# A minibinder for a Jeotgalicoccus Aha1 family protein

The surface covered by our binder combined aromatic rings and methionines with a run of acidic side chains, spread over helices, strands and loops. It belonged to an Activator of Hsp90 ATPase 1 family protein from Jeotgalicoccus, and the binder was a helical miniprotein of 70 residues.

The target sequence: MQVSYHTDHDSAYQKLITDVAARPDDIFPLLGTTLGVQQWFPELSVRGGDVITFGHGTQDEEDCEIFKYENPKVLHFEWYGGEIEFLLEENEDSSKIMLNQRLPLDTEYLSQDFGGWQHHFKSIKSIAEGGKALEMDMDEFEHTKKDIEANLDK

The starting binder: SKGERTERRLRQQEKDLQAAWAEAQKKAAGGSGAFAAKVEEVYNQALFFFFINPTTRFREKLAELEGLIQ

Predicted structure:
Amino acid sequence: MQVSYHTDHDSAYQKLITDVAARPDDIFPLLGTTLGVQQWFPELSVRGGDVITFGHGTQDEEDCEIFKYENPKVLHFEWYGGEIEFLLEENEDSSKIMLNQRLPLDTEYLSQDFGGWQHHFKSIKSIAEGGKALEMDMDEFEHTKKDIEANLDK
Amino acid sequence: SKGERTERRLRQQEKDLQAAWAEAQKKAAGGSGAFAAKVEEVYNQALFFFFINPTTRFREKLAELEGLIQ
């Protein structure tokens, strides 16, 4: 996984890039369907390409607008006052996947949320290649969180 | 706004976890090494789920931690 960060006056950004040994048509259902997304993020559900719902049927229920739903190439949605964008490109029998995330600079749990999406991104790759969502690794996560903080001066 | 609701939820989850952890540490100090290891394991699982934001798994692990300190 390749990771890069930048900031502007208002927001922090991360970009994640990886190759996946699967075609975009086989990967996109992991992102754009309820059954697929719940393999790596159980609290999310996907409704008709219009909205992603966090915590459906619970007191924490919150809708996130989908800005673009273009199967199998693009899923772009609102998240935590910012946005998540997945881009898929076909390379023969494999794919290049990119995740672009933006959060406002004043987001209290910014580095934690960036780190969480890095974990999810790795889980998506693992599942798409016939594996499972990643196991818990607190040492790895804390290291990742510190690296994010250092790159963003957080 | 949506960012504010998410942030308020995360603050509450962090507060609840740290409170449960403080109580569990007190009980673990008076208990066996195996109990102390179990407490730390469940705390780390709850903390991990707090970090990656699956609220349901977080709530389940927090409840498990709270159950150990009864």

Every structure and outcome here was a computer prediction, and none was checked in the laboratory. A script chose the replacements, and each mutant was built on and compared with the best design so far, the incumbent.

## 1. E7D+N44Q

We began in the binder's first helix, where Glu7 hydrogen-bonded to the backbone of the target's Glu108, close to its like charge. Asn44, in the second helix, grazed the target's Met136 and Met138.

The E7D+N44Q mutant was predicted to be better able to bind, and it became the incumbent. Asp7 kept the Glu108 contacts and added a hydrogen bond to the target's Tyr80, while Gln44 stayed peripheral. The shorter acid may have fitted better, although the replacements were not tested separately.

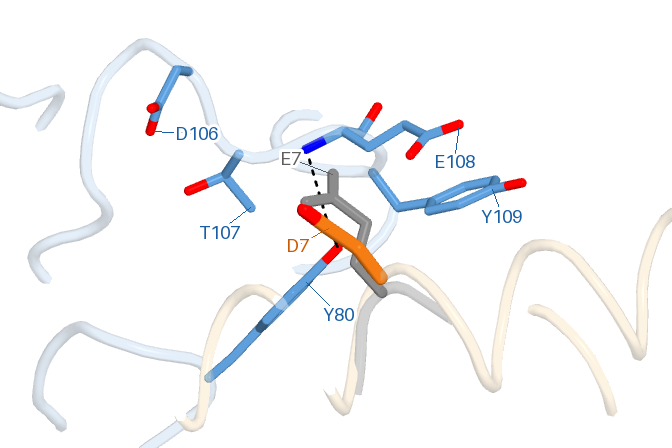
E7D beside the target's Tyr80, Glu108 and Tyr109; in the close-ups, the old side chain is gray, the new one orange and the target's residues blue. In every panel, a dashed line is a polar contact in that particular model; the text goes by what most predictions agree on, which may be fewer bonds.

## 2. R5H

Nearby, binder Arg5 formed a salt bridge with the target's Glu62 and a hydrogen bond to the backbone of Glu61.

R5H left the binder about as potent as the incumbent in the model, and it was not kept. His5 only brushed Glu62. The salt bridge was apparently worth little, as often happens when water competes for the charges.

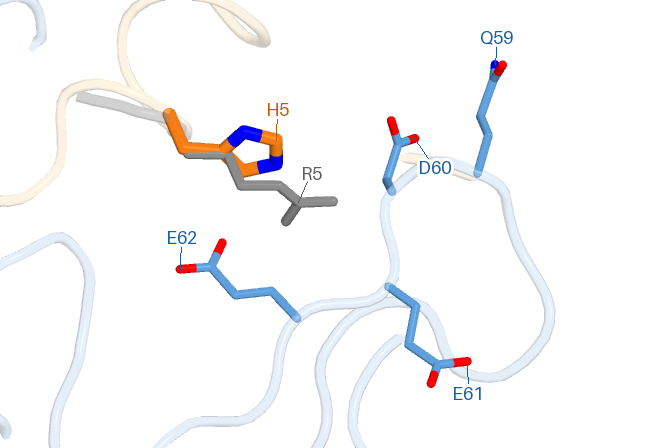
R5H with the target's Asp60, Glu61 and Glu62.

## 3. F51N

In the binder's second helix, Phe51 rested against the target's Gln112 and Phe141.

The predicted effect of F51N was to weaken binding greatly, so the incumbent stood. Asn51 made no lasting contact, and the binder docked differently. A small polar amide was probably a poor substitute for a hydrophobic ring next to Phe141.

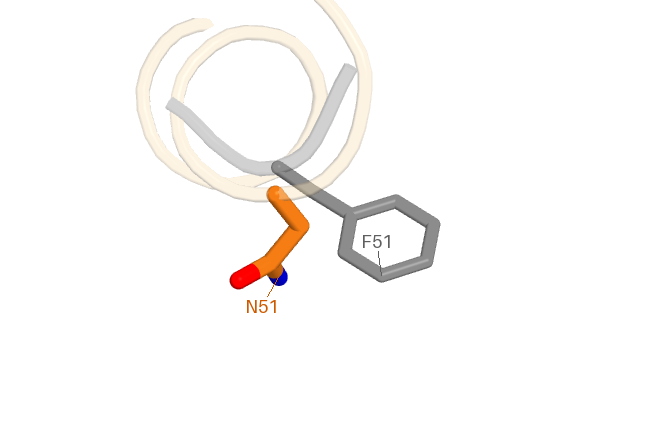
F51N, with the earlier binder overlaid on the mutant.

## 4. E14N

Binder Glu14, in the first helix, lay against the target's Tyr109 and hydrogen-bonded to it.

Relative to the incumbent, E14N made a far poorer predicted binder and was discarded. The model could not place it reliably on the target. Asparagine is shorter than glutamate and less comfortable in a helix, and either difference might have mattered.

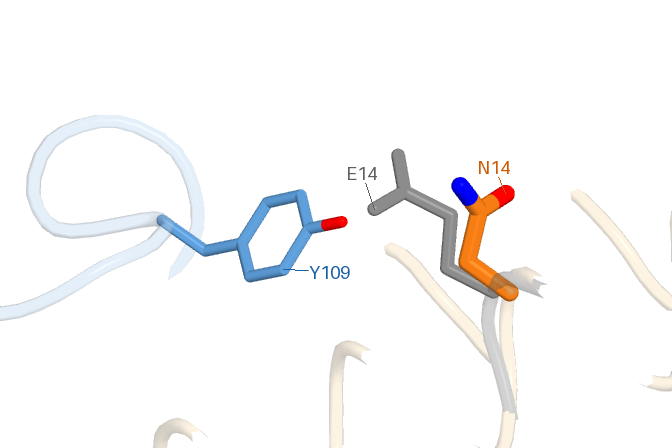
E14N near the target's Tyr109.

## 5. D7T+L47W

Binder Asp7 hydrogen-bonded to the target's Tyr80 and Glu108 backbone, while Leu47, in the second helix, leaned on the target's Met138.

This mutant was expected to be much less able to bind, and we set it aside. Thr7 scarcely reached its partners, Trp47 found no stable contact, and binder Ile52 lost its backbone hydrogen bond to the target's His120. Missing hydrogen bonds, an awkwardly large indole, or both could have been responsible.

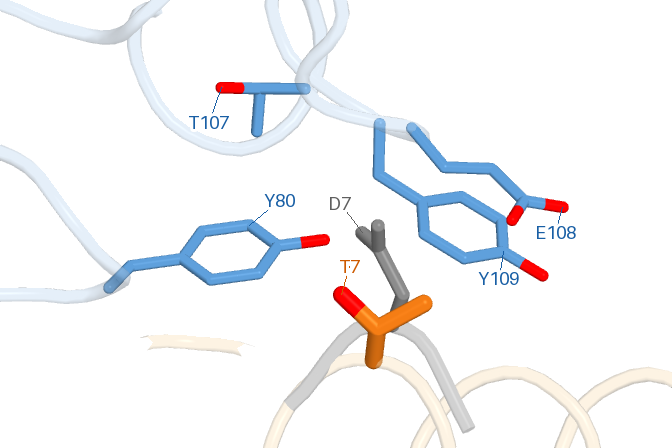
D7T with the target's Tyr80, Glu108 and Tyr109.

## 6. L10A+F50W

Leu10, in the binder's first helix, contacted the target's Tyr80 and Tyr109. Phe50, in the second, met Tyr109 and Gln112.

In the model, L10A+F50W rendered the binder far less potent, and the incumbent remained. No trustworthy docking emerged. Alanine may have left a gap beside the tyrosines, or tryptophan may have crowded them; the pairing could not tell us which.

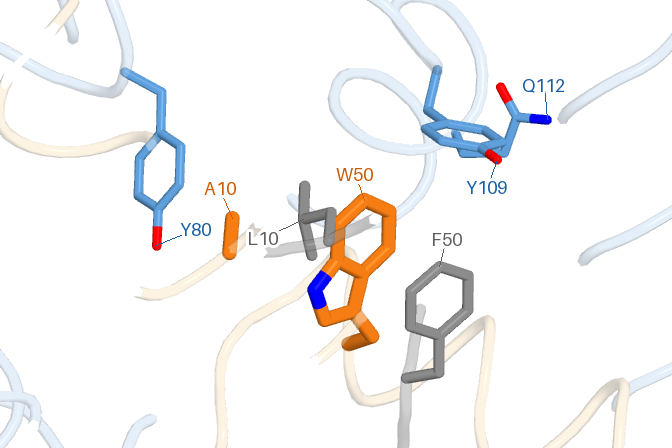
F50W and L10A with the target's Tyr80, Tyr109 and Gln112.

## 7. K2P+N53R

At the binder's N-terminus, Lys2 touched the target's Glu62, formed a salt bridge with Glu78 and hydrogen-bonded to the Asp63 backbone. Asn53, in the loop after the second helix, skimmed the target's Phe41 and Glu43.

Together these replacements weakened predicted binding, and neither was kept. Pro2 touched only the target's Gly81, while Arg53 gained a salt bridge to Asp113. That gain may have been too small to offset removing a lysine from acidic surroundings, or the arginine may have carried its own cost.

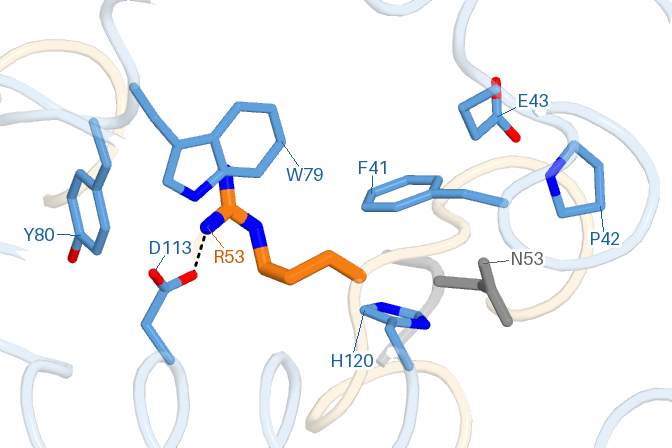
N53R with the target's Phe41, Glu43 and Asp113.

## 8. R11N+I52Q

Binder Arg11, in the first helix, formed a salt bridge with the target's Glu108. Ile52, ending the second helix, sat against the target's His119 and His120, with a backbone hydrogen bond to the latter.

The pair made a much poorer binder than the incumbent by prediction and was dropped. Its position on the target was too uncertain to interpret. Losing either the charge pair or the nonpolar cover over the histidines was a possible cause.

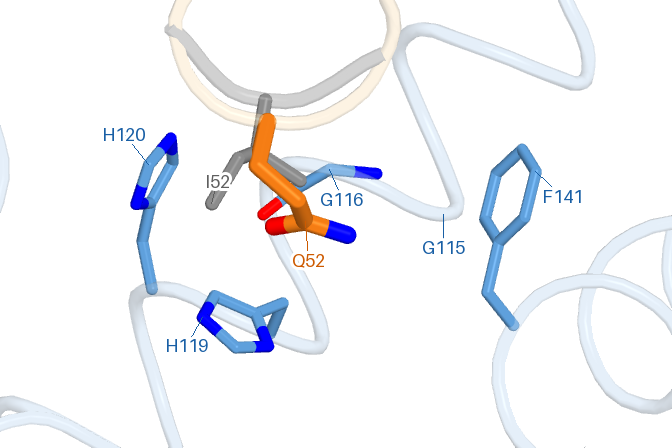
I52Q, overlaid on the earlier complex, with the target's His119, His120 and Phe141.

## 9. F48W+F51L

Both replacements lay in the binder's second helix. Phe48 touched the target's His119, Met136 and Met138, and Phe51 touched Gln112 and Phe141.

The F48W+F51L mutant was computed to be better able to bind and took over as incumbent. Trp48 kept the old partners and extended to the target's Asp137 and Phe141, while Leu51 added Met138. A larger ring with a smaller neighbor one turn away plausibly filled this hydrophobic patch more closely, though the credit belonged to the pair.

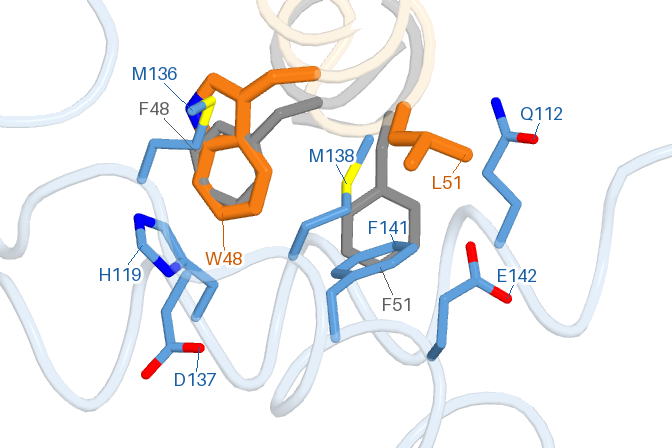
F48W and F51L with the target's Gln112, His119, Met136, Met138 and Phe141.

## 10. K2E+R59L

Binder Lys2 now only grazed the target's Glu78. Arg59, in the binder's third helix, lay along the target's Gln59 and formed a salt bridge with Asp60.

K2E+R59L rendered the binder far less potent in the prediction, so we kept the incumbent. The model found no convincing complex. Removing two positive charges and adding a negative one probably suited this acidic surface badly.

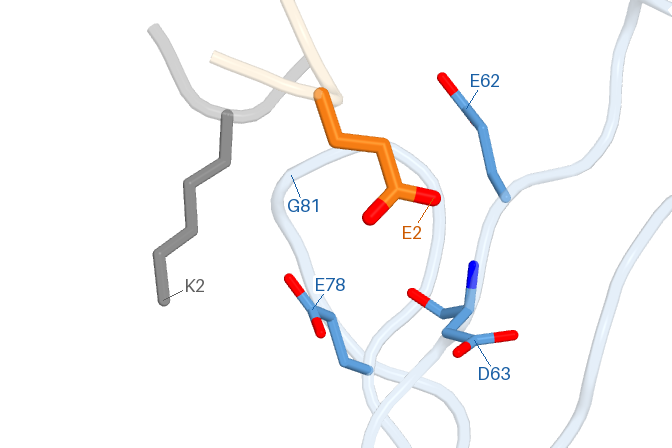
K2E, overlaid on the earlier complex, with the target's Glu62, Asp63 and Glu78.

## 11. D7E+L51N

Binder Asp7 still hydrogen-bonded to the target's Tyr80 and Glu108 backbone, and Leu51 nestled against Gln112, Met138 and Phe141.

The modelled effect was to weaken binding sharply, and the mutant was discarded. Glu7 lost the hydrogen bond to Tyr80, and Asn51 lost Met138 while staying beside Gln112 and Phe141. Since asparagine at 51 had already been very costly alone, it was the likelier cause, although the return to glutamate may have contributed.

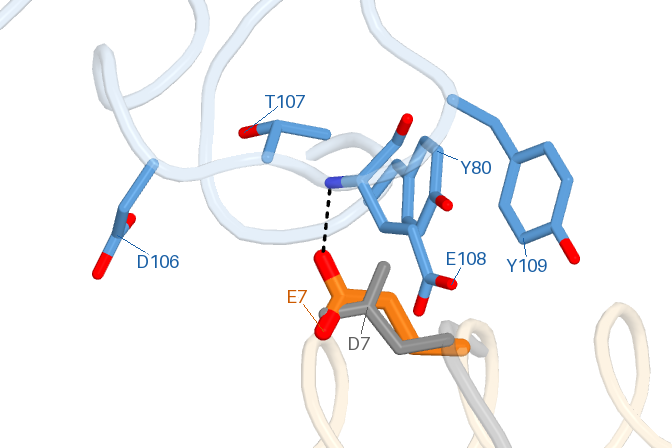
D7E with the target's Tyr80, Glu108 and Tyr109.

## 12. R11L

We returned to binder Arg11, whose contact was still the salt bridge with the target's Glu108.

R11L gave a predicted binder roughly equivalent to the incumbent, which stayed in place. Leu11 settled against the target's Glu108 and Tyr109, so nonpolar contact seemingly stood in for the charge pair. This also shifted suspicion toward I52Q in the eighth mutant, without clearing Asn11.

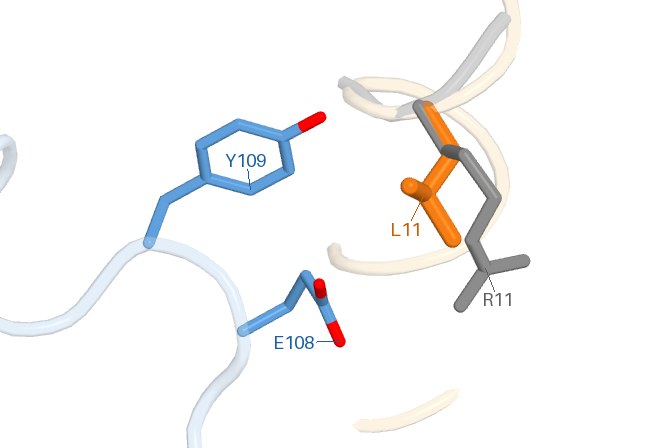
R11L with the target's Glu108 and Tyr109.

## 13. R5N+F50L

Binder Arg5 by now only brushed the target's Glu62. Phe50 lay against Tyr109 and Gln112, and its backbone hydrogen-bonded to Gln112.

This mutant was expected to be about as able to bind as the incumbent and was not adopted. Asn5 had no persistent partner, and Leu50 made only slight contact with Gln112. Despite its good contacts, the ring at 50 appeared dispensable.

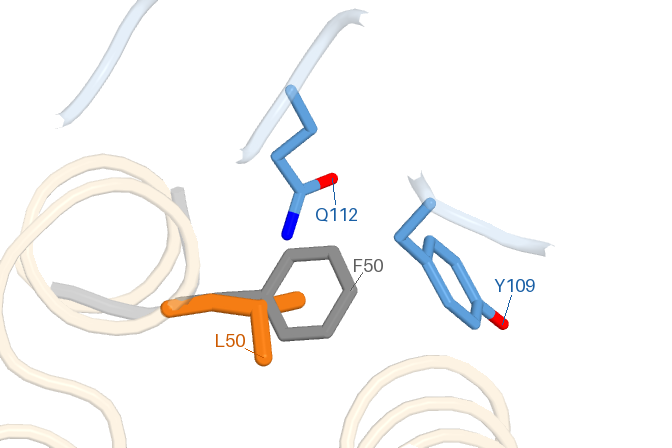
F50L with the target's Tyr109 and Gln112.

## 14. P54Q

Pro54 sat in the loop between the binder's second and third helices, with no consistent target contact.

P54Q rendered the binder more potent in the model, giving us a new incumbent. Gln54 met the target's Pro42, and binder Thr55 and Thr56 gained backbone hydrogen bonds to Glu43, while Thr55 let go of the target's Phe54 and Asp60. Removing proline's constraint may have allowed the loop and the start of the third helix to settle against the target.

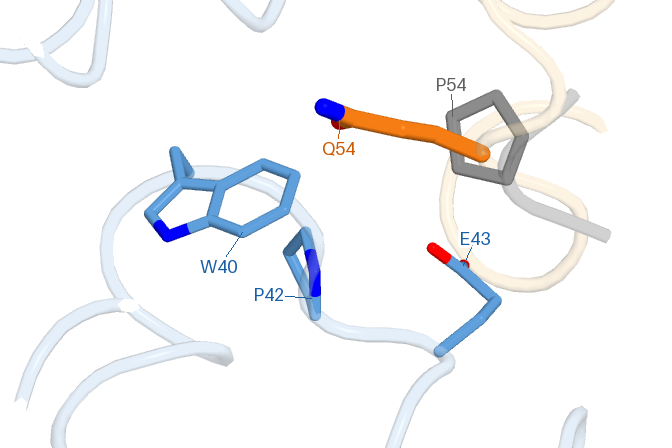
P54Q with the target's Trp40, Pro42 and Glu43.

## 15. T6Y+E14I

Back in the first helix, binder Thr6 touched the target's Tyr80, and Glu14 retained its hydrogen bond to Tyr109.

T6Y+E14I left predicted binding about as it was, and the incumbent stayed. Tyr6 kept Tyr80 and hydrogen-bonded to the target's Asp113, but Ile14 hardly touched Tyr109, and binder Asp7 and Leu10 lost interactions with Tyr80. Gains and losses may have cancelled. The hydrogen bond from Glu14 was apparently not essential here, so its loss might not fully explain E14N.

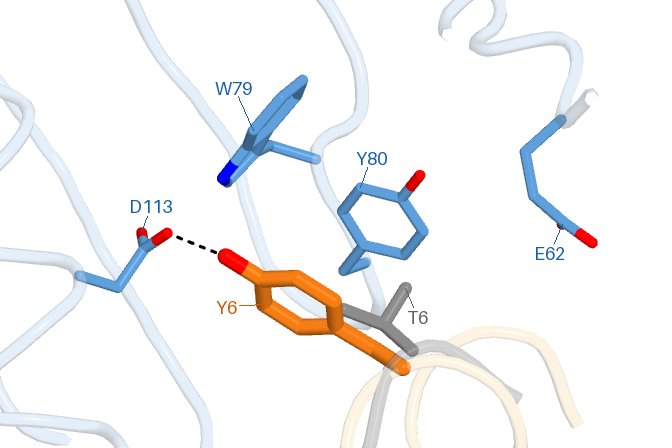
T6Y with the target's Trp79, Tyr80 and Asp113.

## 16. L47Y+F50I

In the second helix, binder Leu47 rested on the target's Met138, while Phe50 still met Tyr109 and Gln112.

Relative to the incumbent, the pair made an essentially equivalent predicted binder and was not retained. Tyr47 kept Met138, and Ile50 just reached Gln112. Position 47 could evidently hold a ring, and position 50 again tolerated a smaller hydrophobic residue.

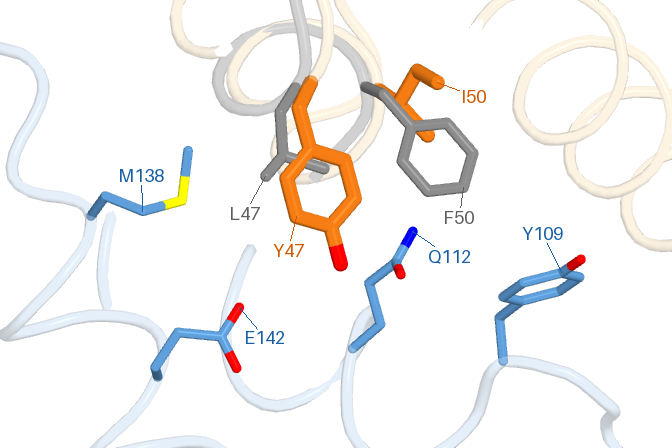
F50I and L47Y with the target's Tyr109, Gln112 and Met138.

## 17. R11Y+I52K

Binder Arg11 was paired with the target's Glu108, and Ile52 lay against the target's His119.

The R11Y+I52K mutant was predicted to be far less able to bind and was rejected. It docked elsewhere, with Tyr11 at the target's Gly48 and Tyr69, and Lys52 hydrogen-bonded to the Ala128 backbone. A charge at a previously nonpolar contact was a plausible cause, but Ile52 was never replaced without Arg11.

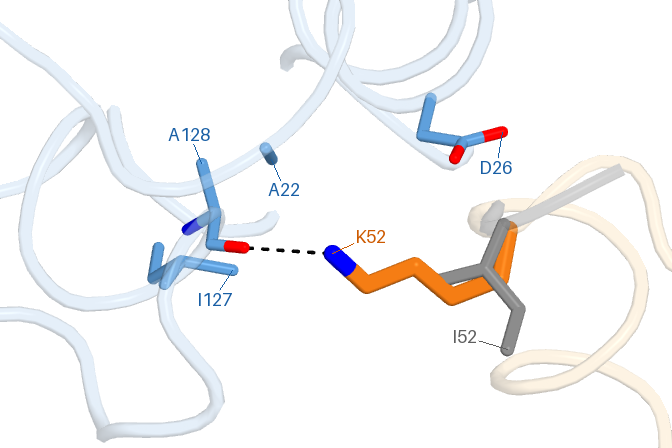
I52K, with the earlier binder overlaid on the mutant, near the target's Ala22, Asp26, Ile127 and Ala128.

## What this target wanted

The best design carried E7D+N44Q+F48W+F51L+P54Q. It was predicted to bind far better than the starting design, with a confidently modelled interface.

Its sequence: SKGERTDRRLRQQEKDLQAAWAEAQKKAAGGSGAFAAKVEEVYQQALWFFLINQTTRFREKLAELEGLIQ

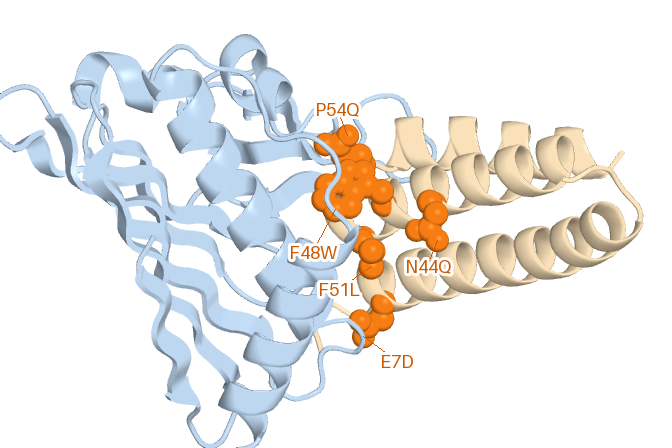
The whole final complex, with the target pale blue, the binder pale orange and the side chains that differ from the start shown as orange spheres.

The predictions favored hydrophobic residues in the binder's second helix, with Trp48 and Leu51 together covering the patch around the target's Met138 and Phe141, and Ile52 against His119. Asparagine at 51 was the clearest thing to avoid there, and polar or charged residues at 52 were suspect.

In the first helix, the favored designs had Asp7 hydrogen-bonding to the target's Tyr80 and Glu108 backbone, Leu10 against Tyr80 and Tyr109, and Glu14, rather than asparagine, at Tyr109. In the binder's loop, glutamine was preferred to proline at 54, and the neighboring threonines made backbone hydrogen bonds to the target's Glu43.

The model allowed more freedom at binder position 5, and accepted leucine at 11, tyrosine at 47, and leucine or isoleucine at 50. It disfavored stripping Lys2 and Arg59 together from this acidic surface, yet the salt bridges from Arg5 and Arg11 were replaceable. Predicted gains came with closer hydrophobic fit and well-placed hydrogen bonds.